The target was a bacterial metal-sulfur cluster biosynthetic enzyme, or possibly one domain of it.

Target sequence: MEKEEAMNIDSLPENLISVFSEVKHPAIASSLIDLGIIRDVTVDARTVRVTFAFPFPDIPIEDVLVSSIADPIRKLGYEIEHAIEVMTDQERDEFLRLETEGWQGL

Starting nanobody (VHH), numbered sequentially: QVQLQESGGGLVQAGGSLRLSCTASGRTAGYPIRGWFRQAPGKEREFVATVNFIADTTDYADSVKGRFTISRDNAKNTVYLQMNSLKPEDTAVYYCAAVSPYRYLTEENVDYWGQGTQVTVSS

Here is the predicted structure of the unmutated complex.
Amino acid sequence: MEKEEAMNIDSLPENLISVFSEVKHPAIASSLIDLGIIRDVTVDARTVRVTFAFPFPDIPIEDVLVSSIADPIRKLGYEIEHAIEVMTDQERDEFLRLETEGWQGL
Amino acid sequence: QVQLQESGGGLVQAGGSLRLSCTASGRTAGYPIRGWFRQAPGKEREFVATVNFIADTTDYADSVKGRFTISRDNAKNTVYLQMNSLKPEDTAVYYCAAVSPYRYLTEENVDYWGQGTQVTVSS
């Protein structure tokens, strides 16, 4: 596949697309997809592979973010595997801008 | 700009109790990782307690475990530090702190500090 680091979610089964579009950050009025936290999603048979990108390494809410996606996917009957990446400086700057714009807090 | 406001400090006898409050306003009102640091005269500021509302976890410095409890009032954007069995060595200025959910609460990572409230424990 070429190239551009486009999200590949549009090629997924419709029930998986619903999970990724509906799951939001616990403190921000935006989906994890729109924030750039979720990228590279693939499905092979009944296994979903998700890459999470975080603005810093070793964040204190990692498990909450991962579970917010993994739990609904498991309820649909899939196995899930995930990887963690750290955002580049440019990606982080954009994420922090989106966070500020959509900040709700708890 | 002050967005965290401490209150509840004062003078108390050893063995007594005191509850500190930290009310958040503006941008900090929704910050999910809060905590307390303290600084005794002539000493470096040290971590006391933290709460993470997203992960639903708390942590404490060893010197205060079992005596201090951090909690919150969801409706008031307020975090509390209940301090029981106070000792003279707990005498310090106590500072409220808030940090983004992508950093652990350490002095270097704090985004917003309160102005501090004095706690004095007499024998």

All structures and binding outcomes described here were predicted by computation, and none was measured in the laboratory.

## Variant 1: CDR1 and position 99

With A29S, Y31F and P32M in CDR1 and V99T in CDR3, the target was predicted to be held more tightly than by the starting design. Unlike the alanine before it, Ser29 rested against the target's Thr100 and Trp103. Met32 kept the proline's contact with Trp103 and also reached the target's Leu106, as suits a long, nonpolar side chain. Phe31 only grazed Trp103 and Leu106, and binder position 99 made no steady contact.

A backbone hydrogen bond between the binder's Gly30 and Leu106 gave way to one between its Thr28 and Trp103, while its Ile33 and Ile54 lost contact with the target's Pro60 and Val64, respectively. CDR1 seemed to have resettled around the tryptophan, though no single edit could be credited. This variant became the current lead.

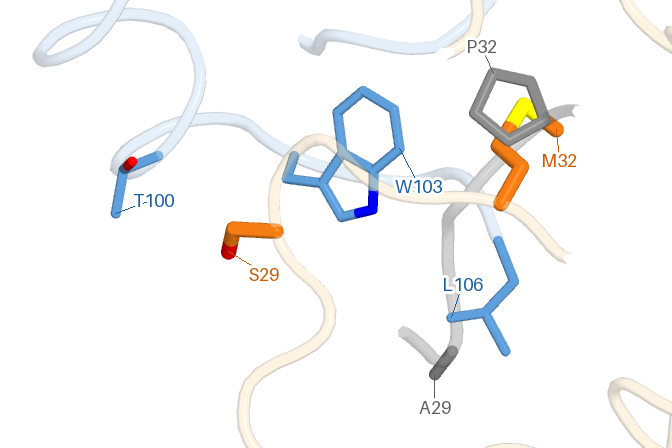
P32M and A29S beside the target's Thr100, Trp103 and Leu106, with the old binder overlaid on the new pose (old side chains gray, new ones orange, target residues blue). Here and below, any dashes link polar atoms that lie close in one sampled model; the discussion ignores those that don't recur across predictions.

## Variant 2: position 52

The CDR2 edit N52D was flagged as a probable tighter binder than the current lead. Aspartate, like asparagine, merely brushed the target's Pro60 and Ile61, but the binder's Ile54 regained the target's Val64. Since the edit added charge with little change in shape, it may have helped by adjusting the loop. It was carried forward.

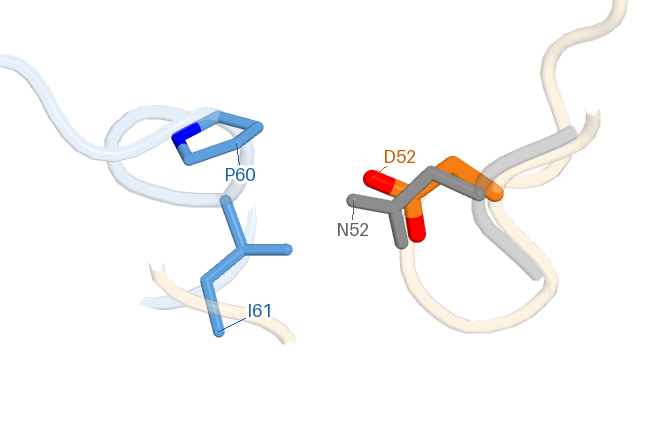
N52D near the target's Pro60 and Ile61.

## Variant 3: position 29

Judged against the current lead, the reversion S29A conferred essentially no change in predicted binding. Alanine lay against the target's Thr100 and Trp103 just as serine had, and the binder's Tyr104 picked up the target's Ile59. The serine hydroxyl therefore appeared dispensable, although Ser29 was retained.

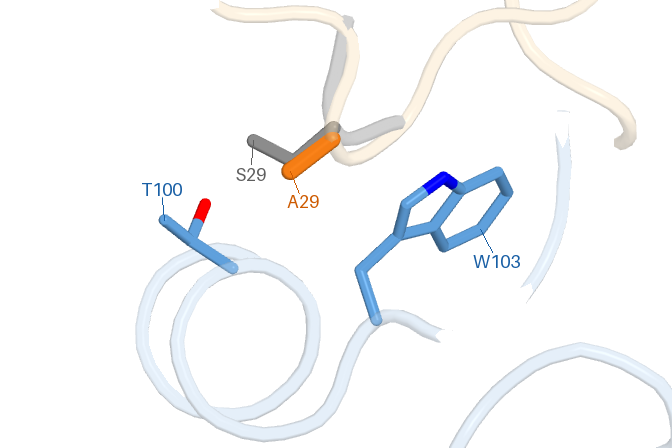
S29A beside the target's Thr100 and Trp103.

## Variant 4: edits across the CDRs

Had R27G, F31L, D52Y and Y104E been adopted, the expected hold on the target would have been far weaker. No reliable pose emerged. The binder's Arg27 had made no steady contact and its Phe31 and Asp52 only light ones, whereas Tyr104 had leaned on the target's Pro60. Glutamate there removed an aromatic ring and put negative charge near the target's Asp58, one possible cause among several.

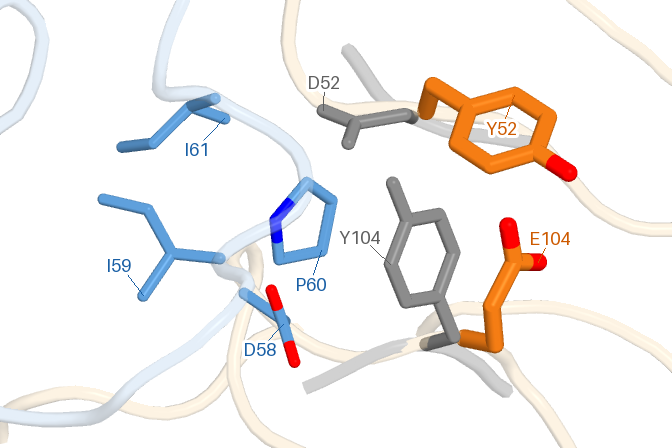
Y104E and D52Y, overlaid on the earlier pose, near the target's Asp58, Ile59, Pro60 and Ile61.

## Variant 5: positions 30, 102 and 104

The combination G30N, Y102F and Y104F was predicted to bind far more loosely than the current lead, and its placement was uncertain. The binder's Tyr102 had hydrogen-bonded to the target's His25 and Glu99 while nestling among Pro55, Phe56, Ile59, Ile61 and Phe95. Phenylalanine kept the ring but lacked the hydroxyl for such bonds. That was a plausible explanation, but the loss of the Tyr104 hydroxyl or of flexibility at Gly30 could also have contributed.

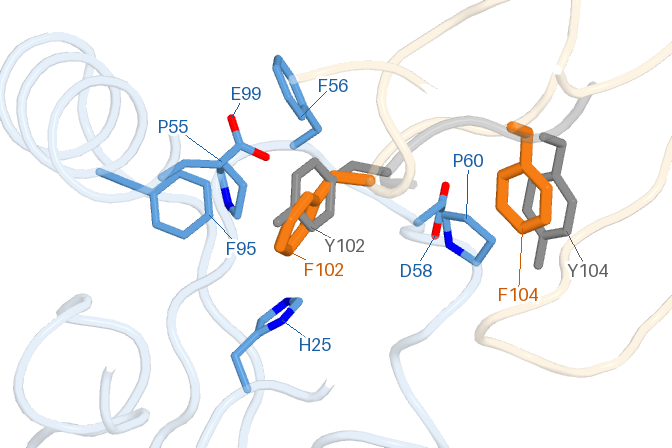
Y102F and Y104F among the target's His25, Pro55, Phe56, Asp58, Pro60, Phe95 and Glu99.

## Variant 6: positions 54, 101 and 104

Relative to the current lead, I54M, P101V and Y104H greatly diminished predicted binding. The binder's Ile54 had fitted against the target's Pro26, Ile61 and Val64, whereas methionine kept Ile61 and reached Leu106 instead. Val101 only skimmed the target's Pro60 and Trp103, where proline had sat firmly against the tryptophan, and the binder's Met32 lost Trp103 too. His104 kept Pro60 and added a hydrogen bond to the target's Asp58 backbone, which apparently did not offset the disturbed nonpolar contacts.

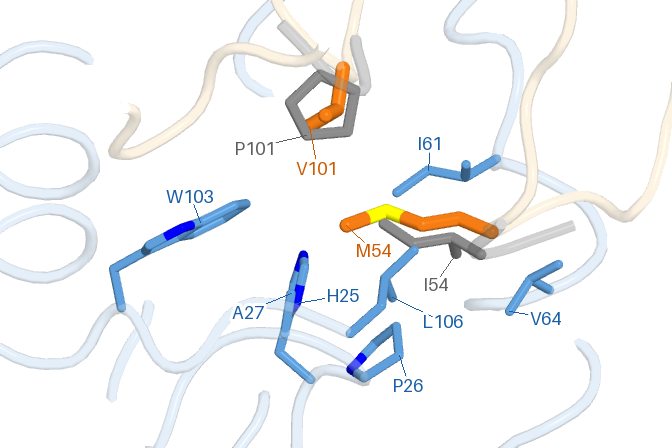
I54M and P101V near the target's Pro26, Ile61, Val64, Trp103 and Leu106.

## Variant 7: position 104

With Y104R alone, the target was expected to be held more weakly. Arginine preserved the contact with the target's Pro60 and formed a salt bridge with its Asp58. A flat tyrosine ring may simply cover proline better, and the ion pair may not have repaid the cost of desolvating and ordering a flexible side chain.

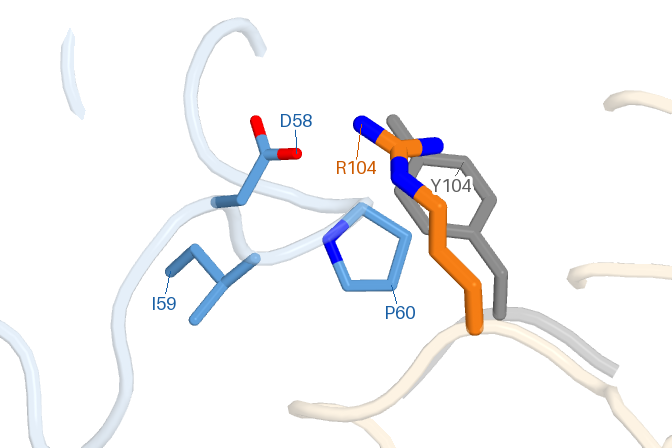
Y104R beside the target's Asp58, Ile59 and Pro60.

## Variant 8: positions 100, 109 and 111

The CDR3 edits S100T, N109Y and D111E were flagged as probably binding more tightly than the current lead. None of these positions touched the target steadily before or after, but the binder's Arg103 recovered a contact with the target's Phe56 seen in the starting design. Better support for the loop was a possible explanation, although the contacts could not single out an edit. All three were carried forward.

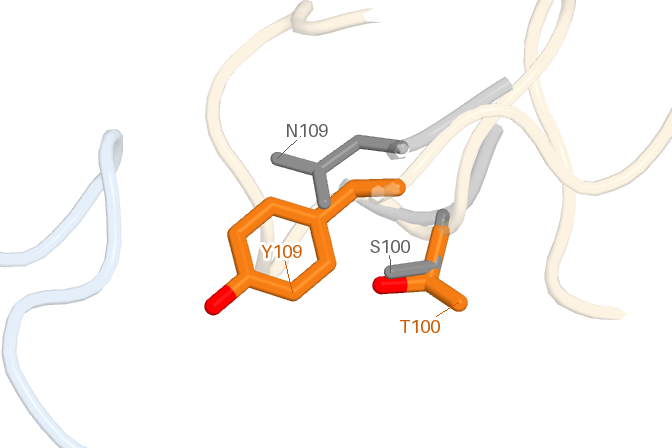
S100T and N109Y, with no target residue close enough to be drawn.

## Variant 9: positions 52 and 102–104

Judged against the current lead, D52Q, Y102F, R103Q and Y104Q gave much poorer predicted binding, with no dependable pose. The edits lengthened the CDR2 side chain, removed the binder's Tyr102 hydroxyl, and replaced the side chains that had met the target's Phe56 and Pro60. Their separate effects could not be resolved.

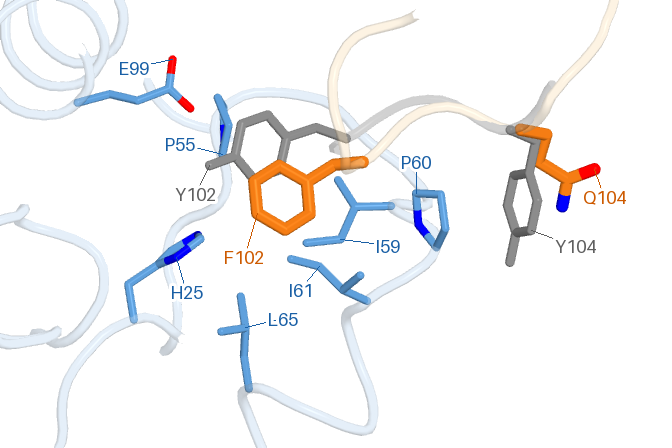
Y102F and Y104Q, overlaid on the earlier pose, near the target's His25, Pro55, Ile59, Pro60 and Glu99.

## Variant 10: positions 32, 53 and 103

Adopting M32P, F53L and R103Y was predicted to weaken the hold greatly, and the binder could not be placed with confidence. Its Met32 had spanned the target's Trp103 and Leu106, Phe53 had grazed Leu106, and Arg103 had lain against Phe56. Proline had been compatible with the starting pose, so its return was not necessarily the cause.

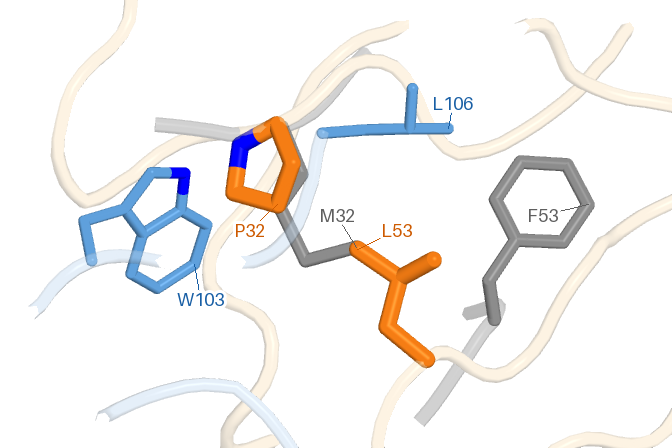
M32P and F53L near the target's Trp103 and Leu106.

## Variant 11: position 52

D52L was flagged as probably far looser in binding than the current lead. Leucine pressed against the target's Pro60, which aspartate had only brushed. The binder's Phe53 gained the target's Pro26 and Ile61, while its framework residue Lys76 lost Leu106. The added nonpolar contact thus brought no net benefit, perhaps because it shifted CDR2 from a better position.

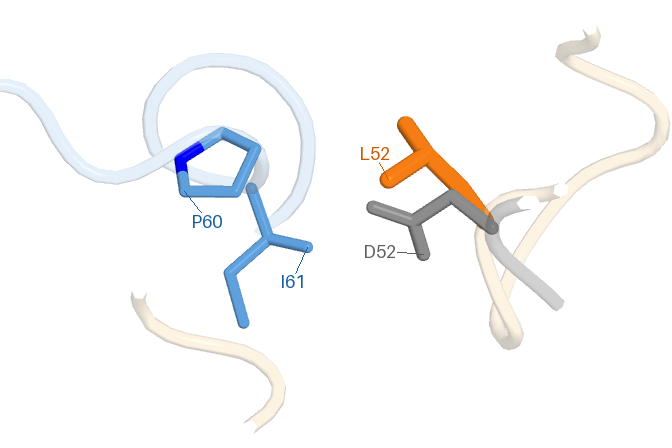
D52L beside the target's Pro60 and Ile61.

## Variant 12: positions 30, 31, 53 and 102

Compared with the current lead, G30D, F31L, F53P and Y102H sharply reduced predicted binding and left the pose unresolved. Histidine was shorter and more polar than tyrosine, and probably less able to fill the nonpolar pocket while reaching the target's His25 and Glu99. The other positions had touched only lightly, but Asp30 introduced charge near that glutamate and Pro53 constrained the CDR2 backbone.

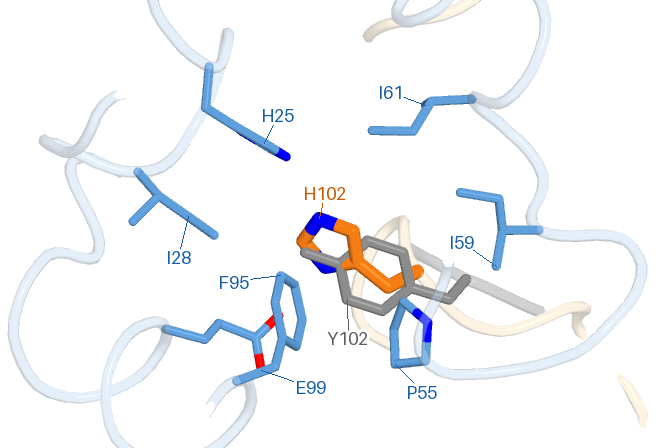
Y102H among the target's His25, Pro55, Ile59, Ile61, Phe95 and Glu99.

## Variant 13: positions 32, 53, 103 and 104

With M32Y, F53V, R103P and Y104E, the target was expected to be held far more weakly, and no credible pose was found. The binder's contacts with the target's Trp103, Leu106, Phe56 and Pro60 were all put at risk. Proline may have distorted CDR3, and glutamate may have been repelled by the target's Asp58, but neither effect was isolated.

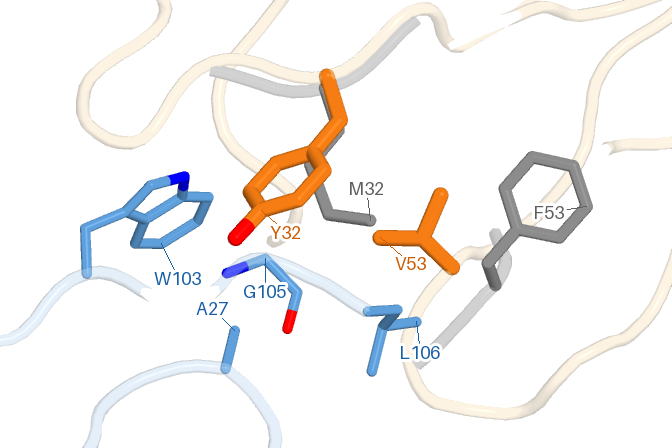
M32Y and F53V, overlaid on the earlier pose, near the target's Ala27, Trp103 and Leu106.

## Variant 14: position 101

On its own, P101V was predicted to bind far more loosely than the current lead. Valine met the target's Phe56 instead of its Trp103. The binder's Ser29 lost the target's Thr100 and Trp103, and its Met32 lost Leu106, although Ile54 and Tyr102 found new contacts. So broad a rearrangement suggested that proline's rigid ring helped orient the whole interface. This edit might also account for much of the loss in variant 6.

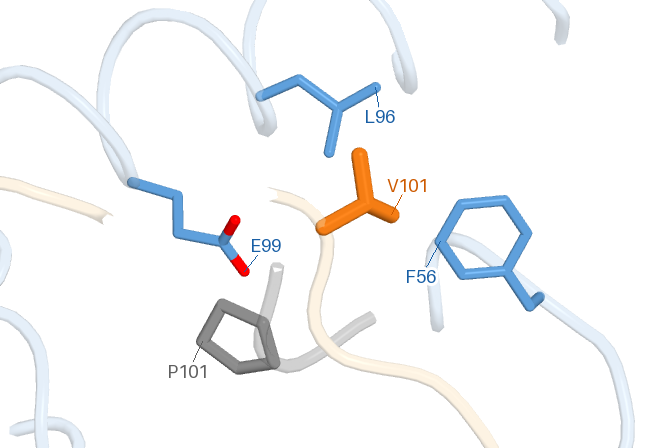
P101V near the target's Phe56, Leu96 and Glu99, with the old binder overlaid on the new pose.

## Variant 15: positions 30, 52, 55 and 102

Against the current lead, G30S, D52M, A55Y and Y102S conferred greatly diminished predicted binding, without a trustworthy pose. Ser102 retained a hydroxyl but lacked tyrosine's reach and ring, and probably left the pocket unfilled. The binder's Asp52 and Ala55 had both skirted the target's Pro60 and Ile61, where larger replacements might also have caused crowding.

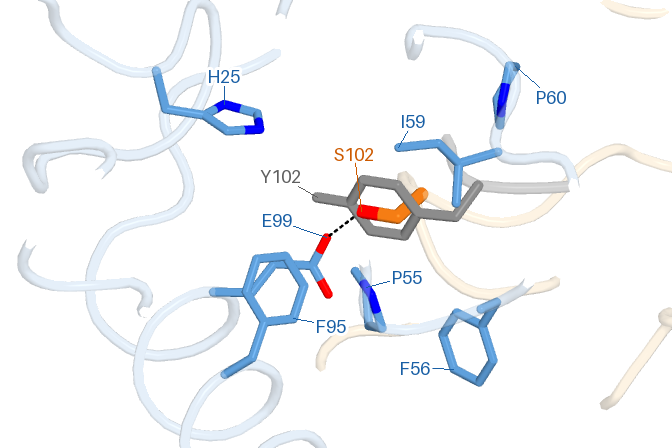
Y102S among the target's His25, Pro55, Phe56, Ile59, Phe95 and Glu99.

## Variant 16: position 52

Had D52T been adopted, the modelled hold on the target would have been far weaker. No convincing pose was obtained, which aspartate's faint contacts with the target's Pro60 and Ile61 did not explain. Threonine is polar but branches next to the backbone, so it may have lacked a geometry that asparagine and aspartate shared.

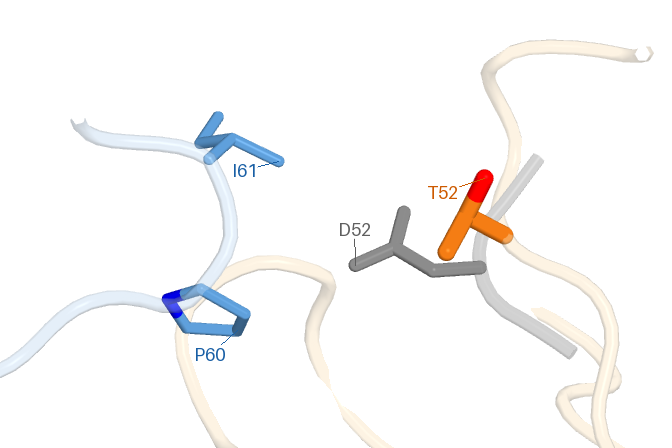
D52T near the target's Pro60 and Ile61.

## The final design and the target's preferences

The best design overall was variant 8, which carried A29S, Y31F, P32M, N52D, V99T, S100T, N109Y and D111E. It was predicted to bind far better than the starting nanobody, with a confidently modelled interface.

Final sequence: QVQLQESGGGLVQAGGSLRLSCTASGRTSGFMIRGWFRQAPGKEREFVATVDFIADTTDYADSVKGRFTISRDNAKNTVYLQMNSLKPEDTAVYYCAATTPYRYLTEEYVEYWGQGTQVTVSS

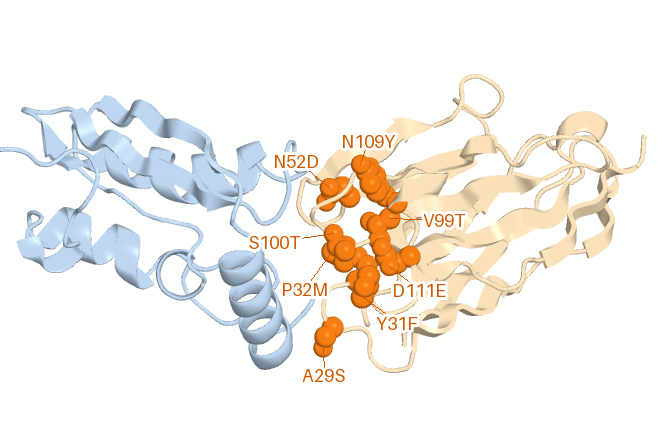
The final complex, with the target pale blue, the binder pale orange and side chains that differ from the start as orange spheres.

The predictions favored an interface centred on the binder's Tyr102, whose ring lay among the target's Pro55, Phe56, Ile59, Ile61 and Phe95, with hydrogen bonds to His25 and Glu99. Every variant replacing it fared far worse, although it was never edited alone. Single edits supported a rigid Pro101 against the target's Trp103, and tyrosine over arginine at binder position 104, against Pro60. The binder's Arg103 covered the target's Phe56.

Around this core, the favored design placed Ile54 against the target's Pro26, Ile61, Val64 and Leu106, and Met32 across Trp103 and Leu106. A small residue, either serine or alanine, served at binder position 29. Position 52 preferred aspartate to asparagine, and both leucine and threonine were strongly disfavored. The predictions argued against giving up these side chains for an extra salt bridge or nonpolar contact, and suggested that residues with little or no direct contact could still matter, perhaps by positioning the loops.